# Side-chain changes in a minibinder against a Pedobacter DUF4142 protein

The target is a DUF4142 domain-containing protein from Pedobacter.

Target sequence: MSLQSIRIYVLMVAVLTATACKFQQNSPEEYFDQAALNTNDISRFGTYYFEGYQKYLKSTSGSGKVTSCEEYLKNSISRAENNLEKVKQLKQTTETRQMLEASIALHSYVLTSYKSEHLEIAKMIDMHEPEAQINQALTSLDNKPYNAFIDKYNKLWKLASKYAKDNKIEVEEMPF

Starting binder, 77 residues: YKIVSVAENDDGVTMKVYDEDGYEIYAGKKPLSDDDDNVYVFTLYVNDDDDGDYYRILIVTIDDDGDIKIEYEDVPV

The predicted pose of the binder on its target:
């Protein structure tokens, strides 16, 4: 193998490695799916969250694997933690930084509340505490904490909508 | 209400549907069309215990400016 042939092979290997690095980049769809679409897991907060639990019980006629509110909430927490970790692993770029930061902030806020105020309410429900006490706790959650949640949710989706438009991604809510 | 996401990239047109809990319940991919109409059709089988099952035909049109429009028609099984 001549020195000239070695130079040609080295140049081609360099081109191939550059192409391989391109294939390892996160795609716009991956950024959008993980930073924005995955937040559907945490789109219910306060009273709306516990309405989701009631719908689960109704849809399974009480025969599903999960029959307590605390266990249902722990599953929600686990999914949200996994999704938060995915967002944290994405490489931040100039185009994605604000969206990723908003997604992390939303996930972190919801997780903190799921693990505290929501968990307390889930335990009250499972202990069959008086409805008036449960409703009072829900009212507290639906006030200032819900407003903080919805502000973070809306901030994320404003950024995500722009990102989607800039990257040929269309997203619609559709009745089924 | 569910979330429908459609993306155009170098490999094709990808469609995904997510339920109210955030799980992906439908997905499809079509290769990019060489035709001028740029229309992509995805047929979803939808279970409905109350009103009867149906097919949802998603009609995706991508115009010359790259804007994506999503329409649908439902056909009883």
């Amino acid at each position: 193998m001549s020195l000239q042939s070695i130079r040609i092979y080295v140049l081609m290997v360099a081109v191939l490695t550059a192409t391989a690095c391109k294939f390892q980049q996160n795609s716009p769809e991956e950024y959008f799916d993980q930073a924005a679409l995955n937040t559907n897991d945490i789109s219910r907060f306060g009273t709306y969250y516990f309405e989701g639990y009631q719908k689960y019980l109704k849809s399974t006629s009480g025969s599903g694997k999960v029959t307590s509110c605390e266990e249902y909430l722990k599953n929600s927490i686990s999914r949200a933690e996994n999704n938060l970790e995915k967002v944290k692993q994405l490489k931040q770029t100039t185009e994605t930084r604000q969206m990723l930061e908003a997604s992390i902030a939303l996930h972190s806020y919801v997780l903190t509340s799921y693990k505290s105020e929501h968990l307390e309410i889930a335990k009250m429900i499972d202990m069959h505490e008086p409805e008036a006490q449960i409703n009072q706790a829900l009212t507290s959650l639906d006030n200032k904490p819900y407003n903080a949640f919805i502000d973070k949710y809306n901030k994320l989706w404003k950024l995500a909508s722009k990102y989607a438009k800039d990257n040929k991604i269309e997203v619609e809510e559709m009745p089924f | 209400y569910k979330i429908v996401s459609v993306a155009e990239n170098d490999d094709g047109v990808t469609m995904k549907v997510y339920d109210e809990d955030g799980y992906e319940i439908y997905a499809g991919k079509k290769p990019l069309s060489d035709d001028d109409d740029n229309v992509y059709v995805f047929t979803l089988y939808v279970n409905d215990d109350d009103d009867g099952d149906y097919y949802r035909i998603l009609i995706v049109t991508i115009d010359d400016d790259g804007d994506i429009k999503i329409e649908y028609e439902d056909v009883p099984v």

All structures and outcomes here are computational predictions, with nothing measured in the lab.

## 1. Val17Ala/Tyr72Asn

This design ranks far worse than the starting binder, which remains the template (the best design so far). Val17, on binder strand 2, rests against target Phe176, while Tyr72, on strand 6, covers target Met174. After the changes, the binder cannot be placed reliably. Both remove nonpolar surface beside greasy target side chains, a plausible cause, though their effects cannot be separated.

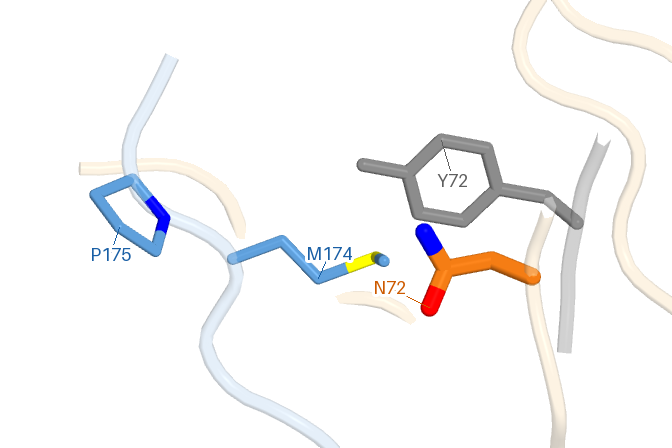
Tyr72Asn near target Met174 and Pro175, with the old side chain in gray, the new one in orange and target residues in blue. Only one of the repeated predictions is pictured each time, with dashes for its possible hydrogen bonds; the text goes by what most predictions agree on, which may be fewer bonds.

## 2. Ile3Ala

Ile3Ala also ranks far worse, leaving the template in place. Ile3, on binder strand 1, only grazes target Leu37, Asn40 and Val171 through Glu173, yet with alanine the binding mode becomes uncertain. Such light contacts hardly explain the drop. Branched residues favor β-strands, so isoleucine may help hold this one in shape.

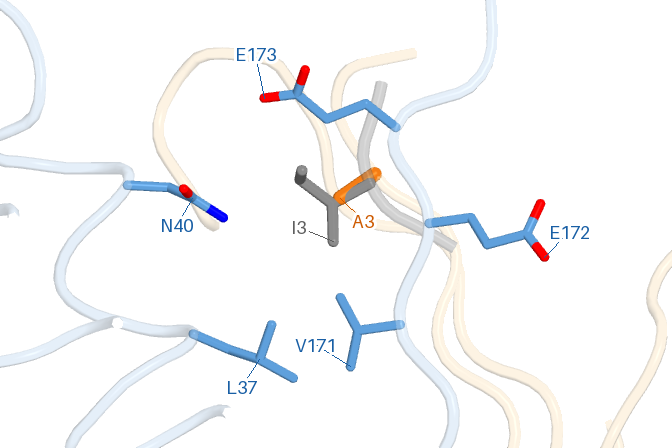
Ile3Ala, overlaid on the earlier design's pose, with target Leu37, Asn40, Val171, Glu172 and Glu173.

## 3. Val4Ser

With serine here, the design ranks far worse and is dropped. Binder Val4 makes a backbone hydrogen bond with target Glu172, pairing strand 1 with a target strand, and its side chain leans on target Met174. The variant has no dependable docked structure. Serine has the same backbone groups, so the likelier problem is a small polar side chain beside methionine, or a weaker preference for strand geometry.

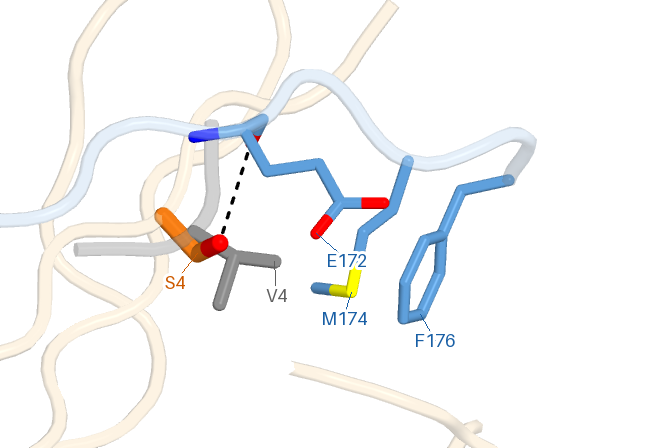
Val4Ser beside target Glu172, Met174 and Phe176.

## 4. Val6Glu

The result ranks far worse, so valine stays. Binder Val6 continues the strand pairing through a backbone hydrogen bond with target Glu170. With glutamate, the prediction fails to settle on a complex. The new negative charge may be repelled by this acidic region, which includes target Glu29, Asp33 and Glu170.

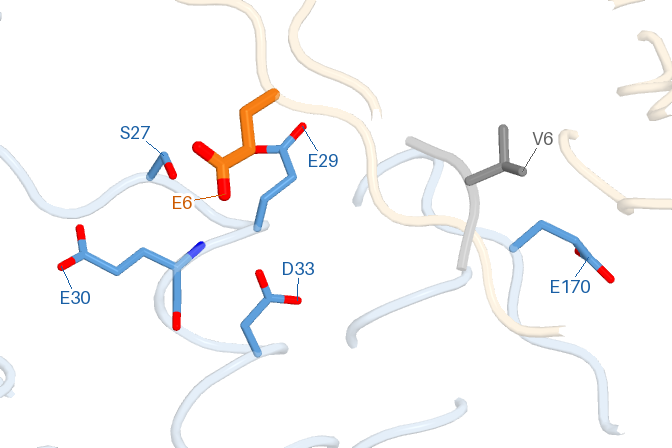
Val6Glu, overlaid on the earlier design's pose, with target Ser27, Glu29, Glu30, Asp33 and Glu170.

## 5. Ala7Pro/Asp21Lys

This pair ranks far worse and is discarded. Ala7, on binder strand 1, sits against target Glu29 and Ile169, and Asp21, in a binder loop, brushes target Asn40, Asp41 and Arg44. No trustworthy arrangement emerges for the variant. Proline lacks a backbone NH and tends to disrupt strands, while lysine brings positive charge near Arg44, so either could be responsible.

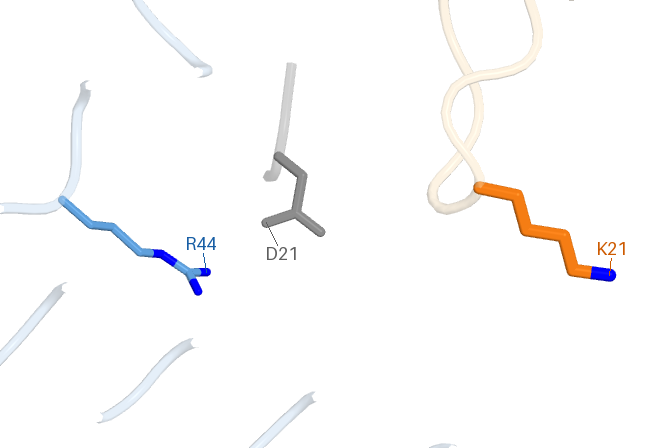
Asp21Lys, overlaid on the earlier design's pose, near target Arg44.

## 6. Lys2Tyr

Lys2Tyr ranks worse, and the starting binder is still the template. Binder Lys2 forms a backbone hydrogen bond with target Met174 and lies along target Phe176. An aromatic ring could in principle suit that neighbor, but the variant's placement is uncertain, leaving no contacts to explain the result.

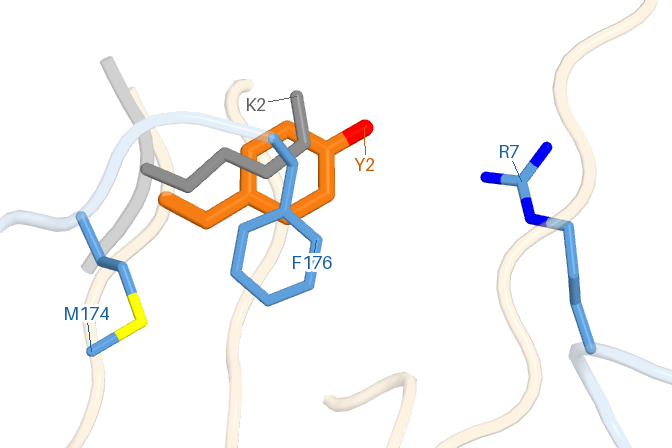
Lys2Tyr with target Arg7, Met174 and Phe176.

## 7. Tyr18Arg

This design ranks better and becomes the template. On binder strand 2, Tyr18 touches Leu37 in a target helix. Arginine keeps that contact and adds a hydrogen bond to target Asn38. Its hydrocarbon stem can lie against leucine while its polar tip reaches the amide, which probably accounts for the gain.

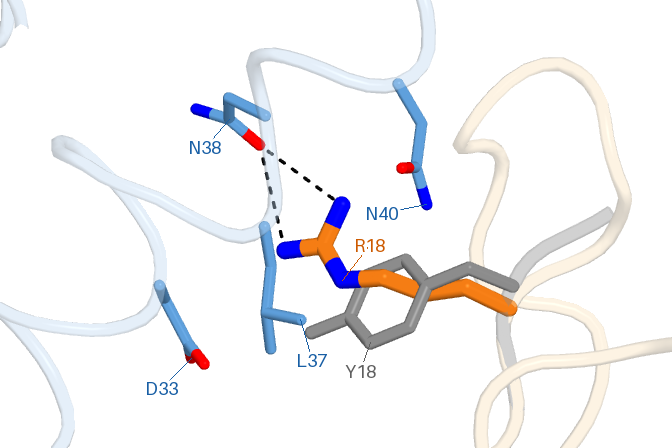
Tyr18Arg among target Asp33, Leu37, Asn38 and Asn40.

## 8. Lys2Tyr/Glu8Asp

Added to the Arg18 template, these changes rank better, and both are carried forward. Binder Tyr2 keeps lysine's backbone bond to target Met174 and its contact with Phe176. Near the other end of strand 1, Asp8 keeps glutamate's backbone bond and packing with target Lys168.

The unchanged contacts do not explain the improvement. Lys2Tyr ranks worse on the starting binder, so the difference could come from Asp8, from the Arg18 background, or from the combination.

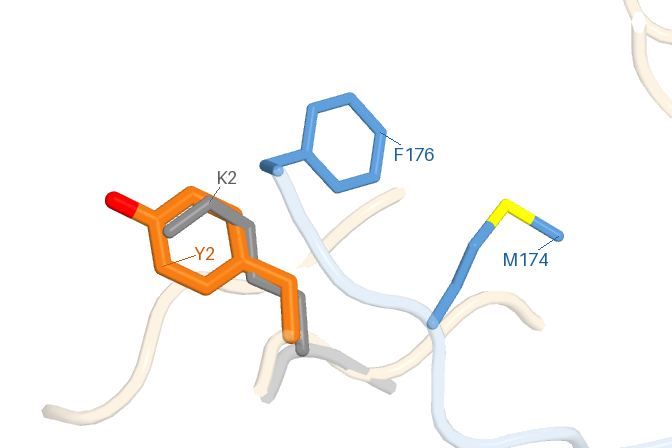
Lys2Tyr next to target Met174 and Phe176.

## 9. Gly22Asn

Asparagine ranks better, giving a new template. Gly22, in the binder loop after strand 2, only skims target Asn40. Asn22 nestles against target Asn40 and Asp41 and hydrogen-bonds to both Asp41 and the Leu37 backbone. Binder Arg18 also gains a bond to that backbone, while binder Asp21 loses a salt bridge with target Arg44.

A compact amide suits this polar patch, and the new bonds appear to outweigh the lost ion pair.

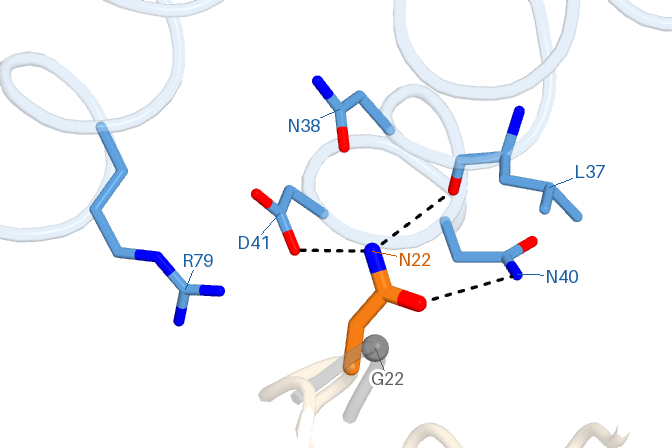
Gly22Asn with target Leu37, Asn38, Asn40, Asp41 and Arg79.

## 10. Tyr1Met/Arg18Tyr

Together these rank far worse, and neither is kept. At the binder's N-terminus, Met1 touches target Glu173, Met174 and Pro175, just as tyrosine does. Tyr18 still meets target Leu37 but lacks arginine's hydrogen bonds to the Leu37 backbone and Asn38. A backbone hydrogen bond between binder Asp21 and target Arg79 also disappears.

The lost bonds and design 7 point toward position 18, although Met1 may contribute.

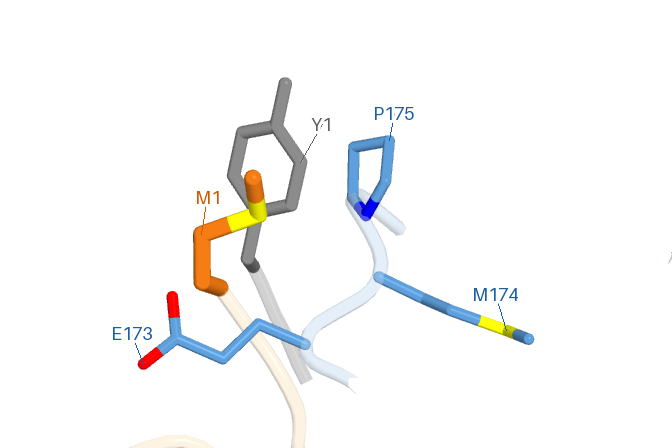
Tyr1Met against target Glu173, Met174 and Pro175.

## 11. Arg18Met

Methionine ranks far worse, so the template keeps Arg18. Arginine both packs and hydrogen-bonds at target Leu37 and Asn38, whereas the variant yields no convincing complex. Methionine is long and flexible but cannot donate side-chain hydrogen bonds. Taken with the tyrosine results, this suggests that the site rewards arginine's polar tip as well as its reach.

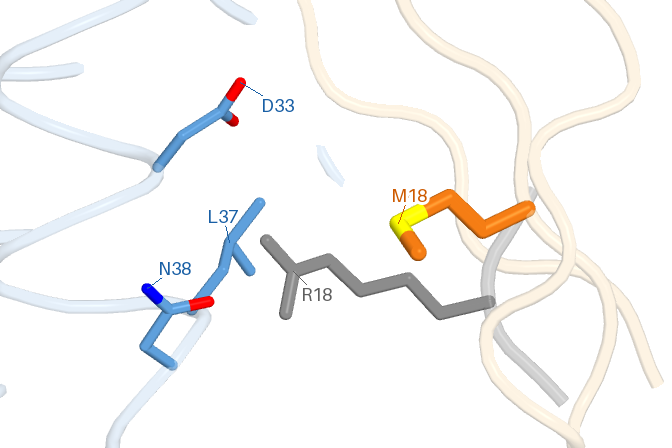
Arg18Met, overlaid on the earlier design's pose, with target Asp33, Leu37 and Asn38.

## 12. Tyr1Met/Val4Tyr

The design ranks worse and is set aside. Binder Met1 again keeps its contacts with target Glu173 through Pro175, and Tyr4 preserves valine's backbone bond to Glu172 and contact with Met174. Nearby, however, binder Val17 loses touch with target Phe176, and binder Leu58 with Met174. The larger ring may crowd this hydrophobic cluster, but its effect is not isolated from that of Met1.

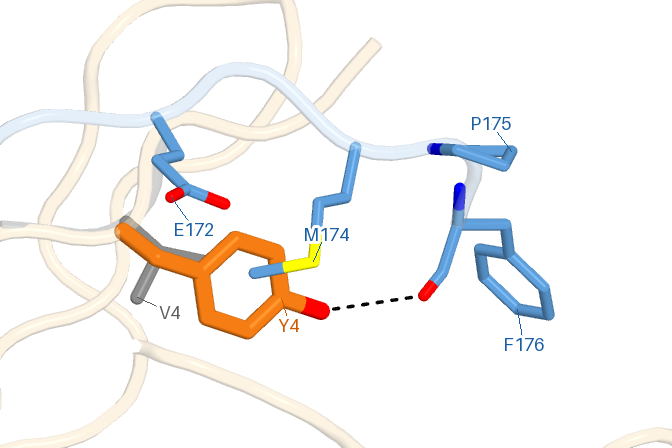
Val4Tyr with target Glu172, Met174, Pro175 and Phe176.

## 13. Asn22Gly/Lys29Gln

This combination ranks far worse, and the template stands. Binder position 29, on strand 3, has no persistent target contact as either residue. Gly22 gives up asparagine's bonds to target Leu37 and Asp41, retaining only a faint touch on Asn40. Binder Arg18 loses its bond to the Leu37 backbone and Asp21 its bond to target Arg79, while binder Ile3 gains contact with target Glu173.

This largely reverses design 9, making glycine the likelier cause, though an indirect effect of Gln29 remains possible.

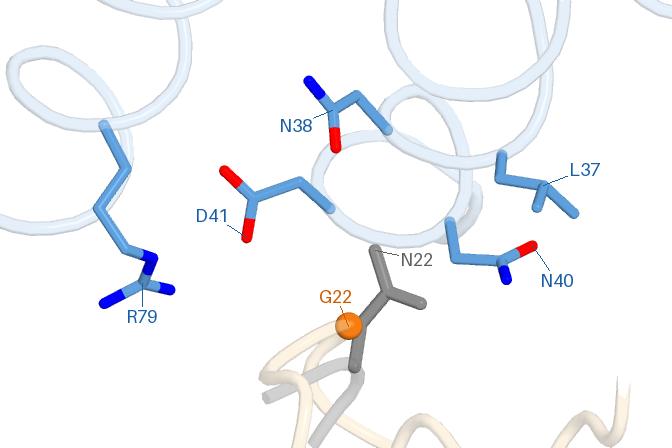
Asn22Gly with target Leu37, Asn38, Asn40, Asp41 and Arg79.

## 14. Ile70Val

The shorter side chain ranks worse and is not adopted. On binder strand 6, both isoleucine and valine contact target Glu172, so the contacts offer no clear explanation. Having one less carbon may loosen the packing there or within the binder.

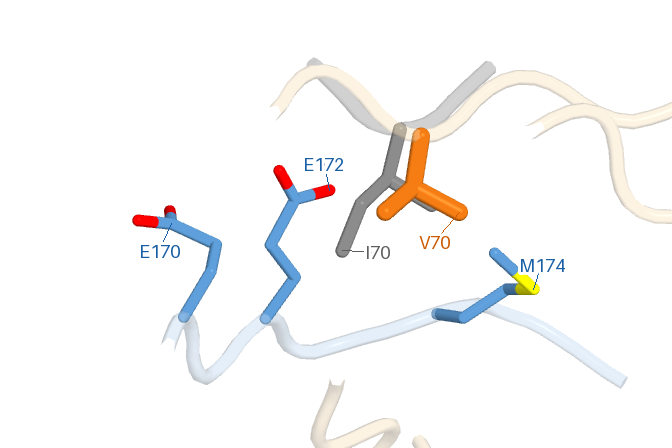
Ile70Val near target Glu170, Glu172 and Met174.

## 15. Arg56Phe

Arg56Phe ranks worse, so arginine is retained. On binder strand 5, Arg56 lies against target Phe176 and hydrogen-bonds to the Pro175 backbone. Phenylalanine preserves only the packing.

Other contacts shift too. Binder Ile70 gains target Met174, and binder Tyr72 gains Pro175 and Phe176. Meanwhile, binder Tyr1 loses Met174 and Pro175, and binder Asn9 loses its hydrogen bond to target Glu29. The added nonpolar contacts apparently fail to make up for these losses.

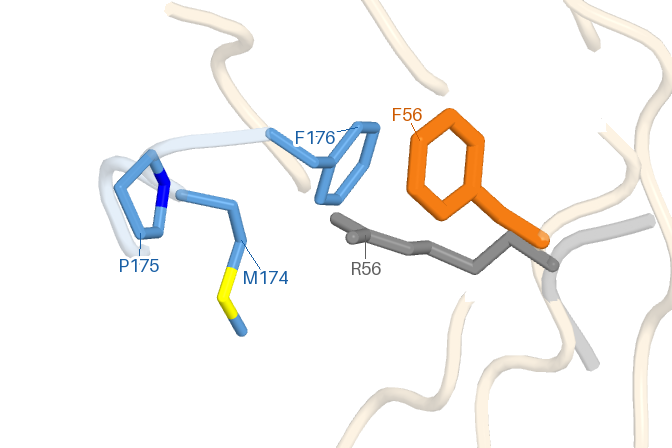
Arg56Phe beside target Met174, Pro175 and Phe176.

## The best design and what the target favors

The overall best is design 9, carrying Lys2Tyr/Glu8Asp/Tyr18Arg/Gly22Asn. It ranks far better than the starting binder, and its interface is predicted with confidence.

Final sequence: YYIVSVADNDDGVTMKVRDEDNYEIYAGKKPLSDDDDNVYVFTLYVNDDDDGDYYRILIVTIDDDGDIKIEYEDVPV

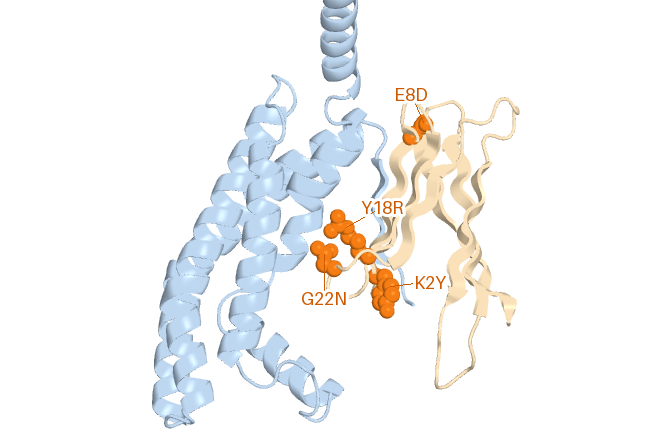
The final complex, with the target in pale blue, the binder in pale orange and side chains that differ from the start as orange spheres.

The predictions favor an intact edge strand, with binder positions 2, 4, 6 and 8 pairing through their backbones with target Met174, Glu172, Glu170 and Lys168. Keep branched nonpolar residues at binder positions 3, 4 and 6. Around target Met174 and Phe176, the modelled interface uses a snug hydrophobic cluster of binder Tyr1, Tyr2, Val4, Val17, Leu44, Val46, Leu58 and Tyr72, with isoleucine preferred to valine at nearby position 70.

Elsewhere, the predictions favor side chains that both pack and hydrogen-bond: binder Arg18 at target Leu37 and Asn38, Asn22 at Leu37, Asn40 and Asp41, and Arg56 at Pro175 and Phe176. Binder Asn9, Thr14 and Lys16 supply polar partners for target Glu29, and Asp21 and Tyr23 do so for target Arg79, although their separate contributions are untested.

For predicted binding, avoid shrinking binder positions 3 and 4, putting an acid at 6, or removing the hydrogen-bond donors at 18, 22 and 56. Proline at 7, lysine at 21, tyrosine at 4 and a trimmed hydrophobic cluster also look risky, though that evidence comes only from paired changes.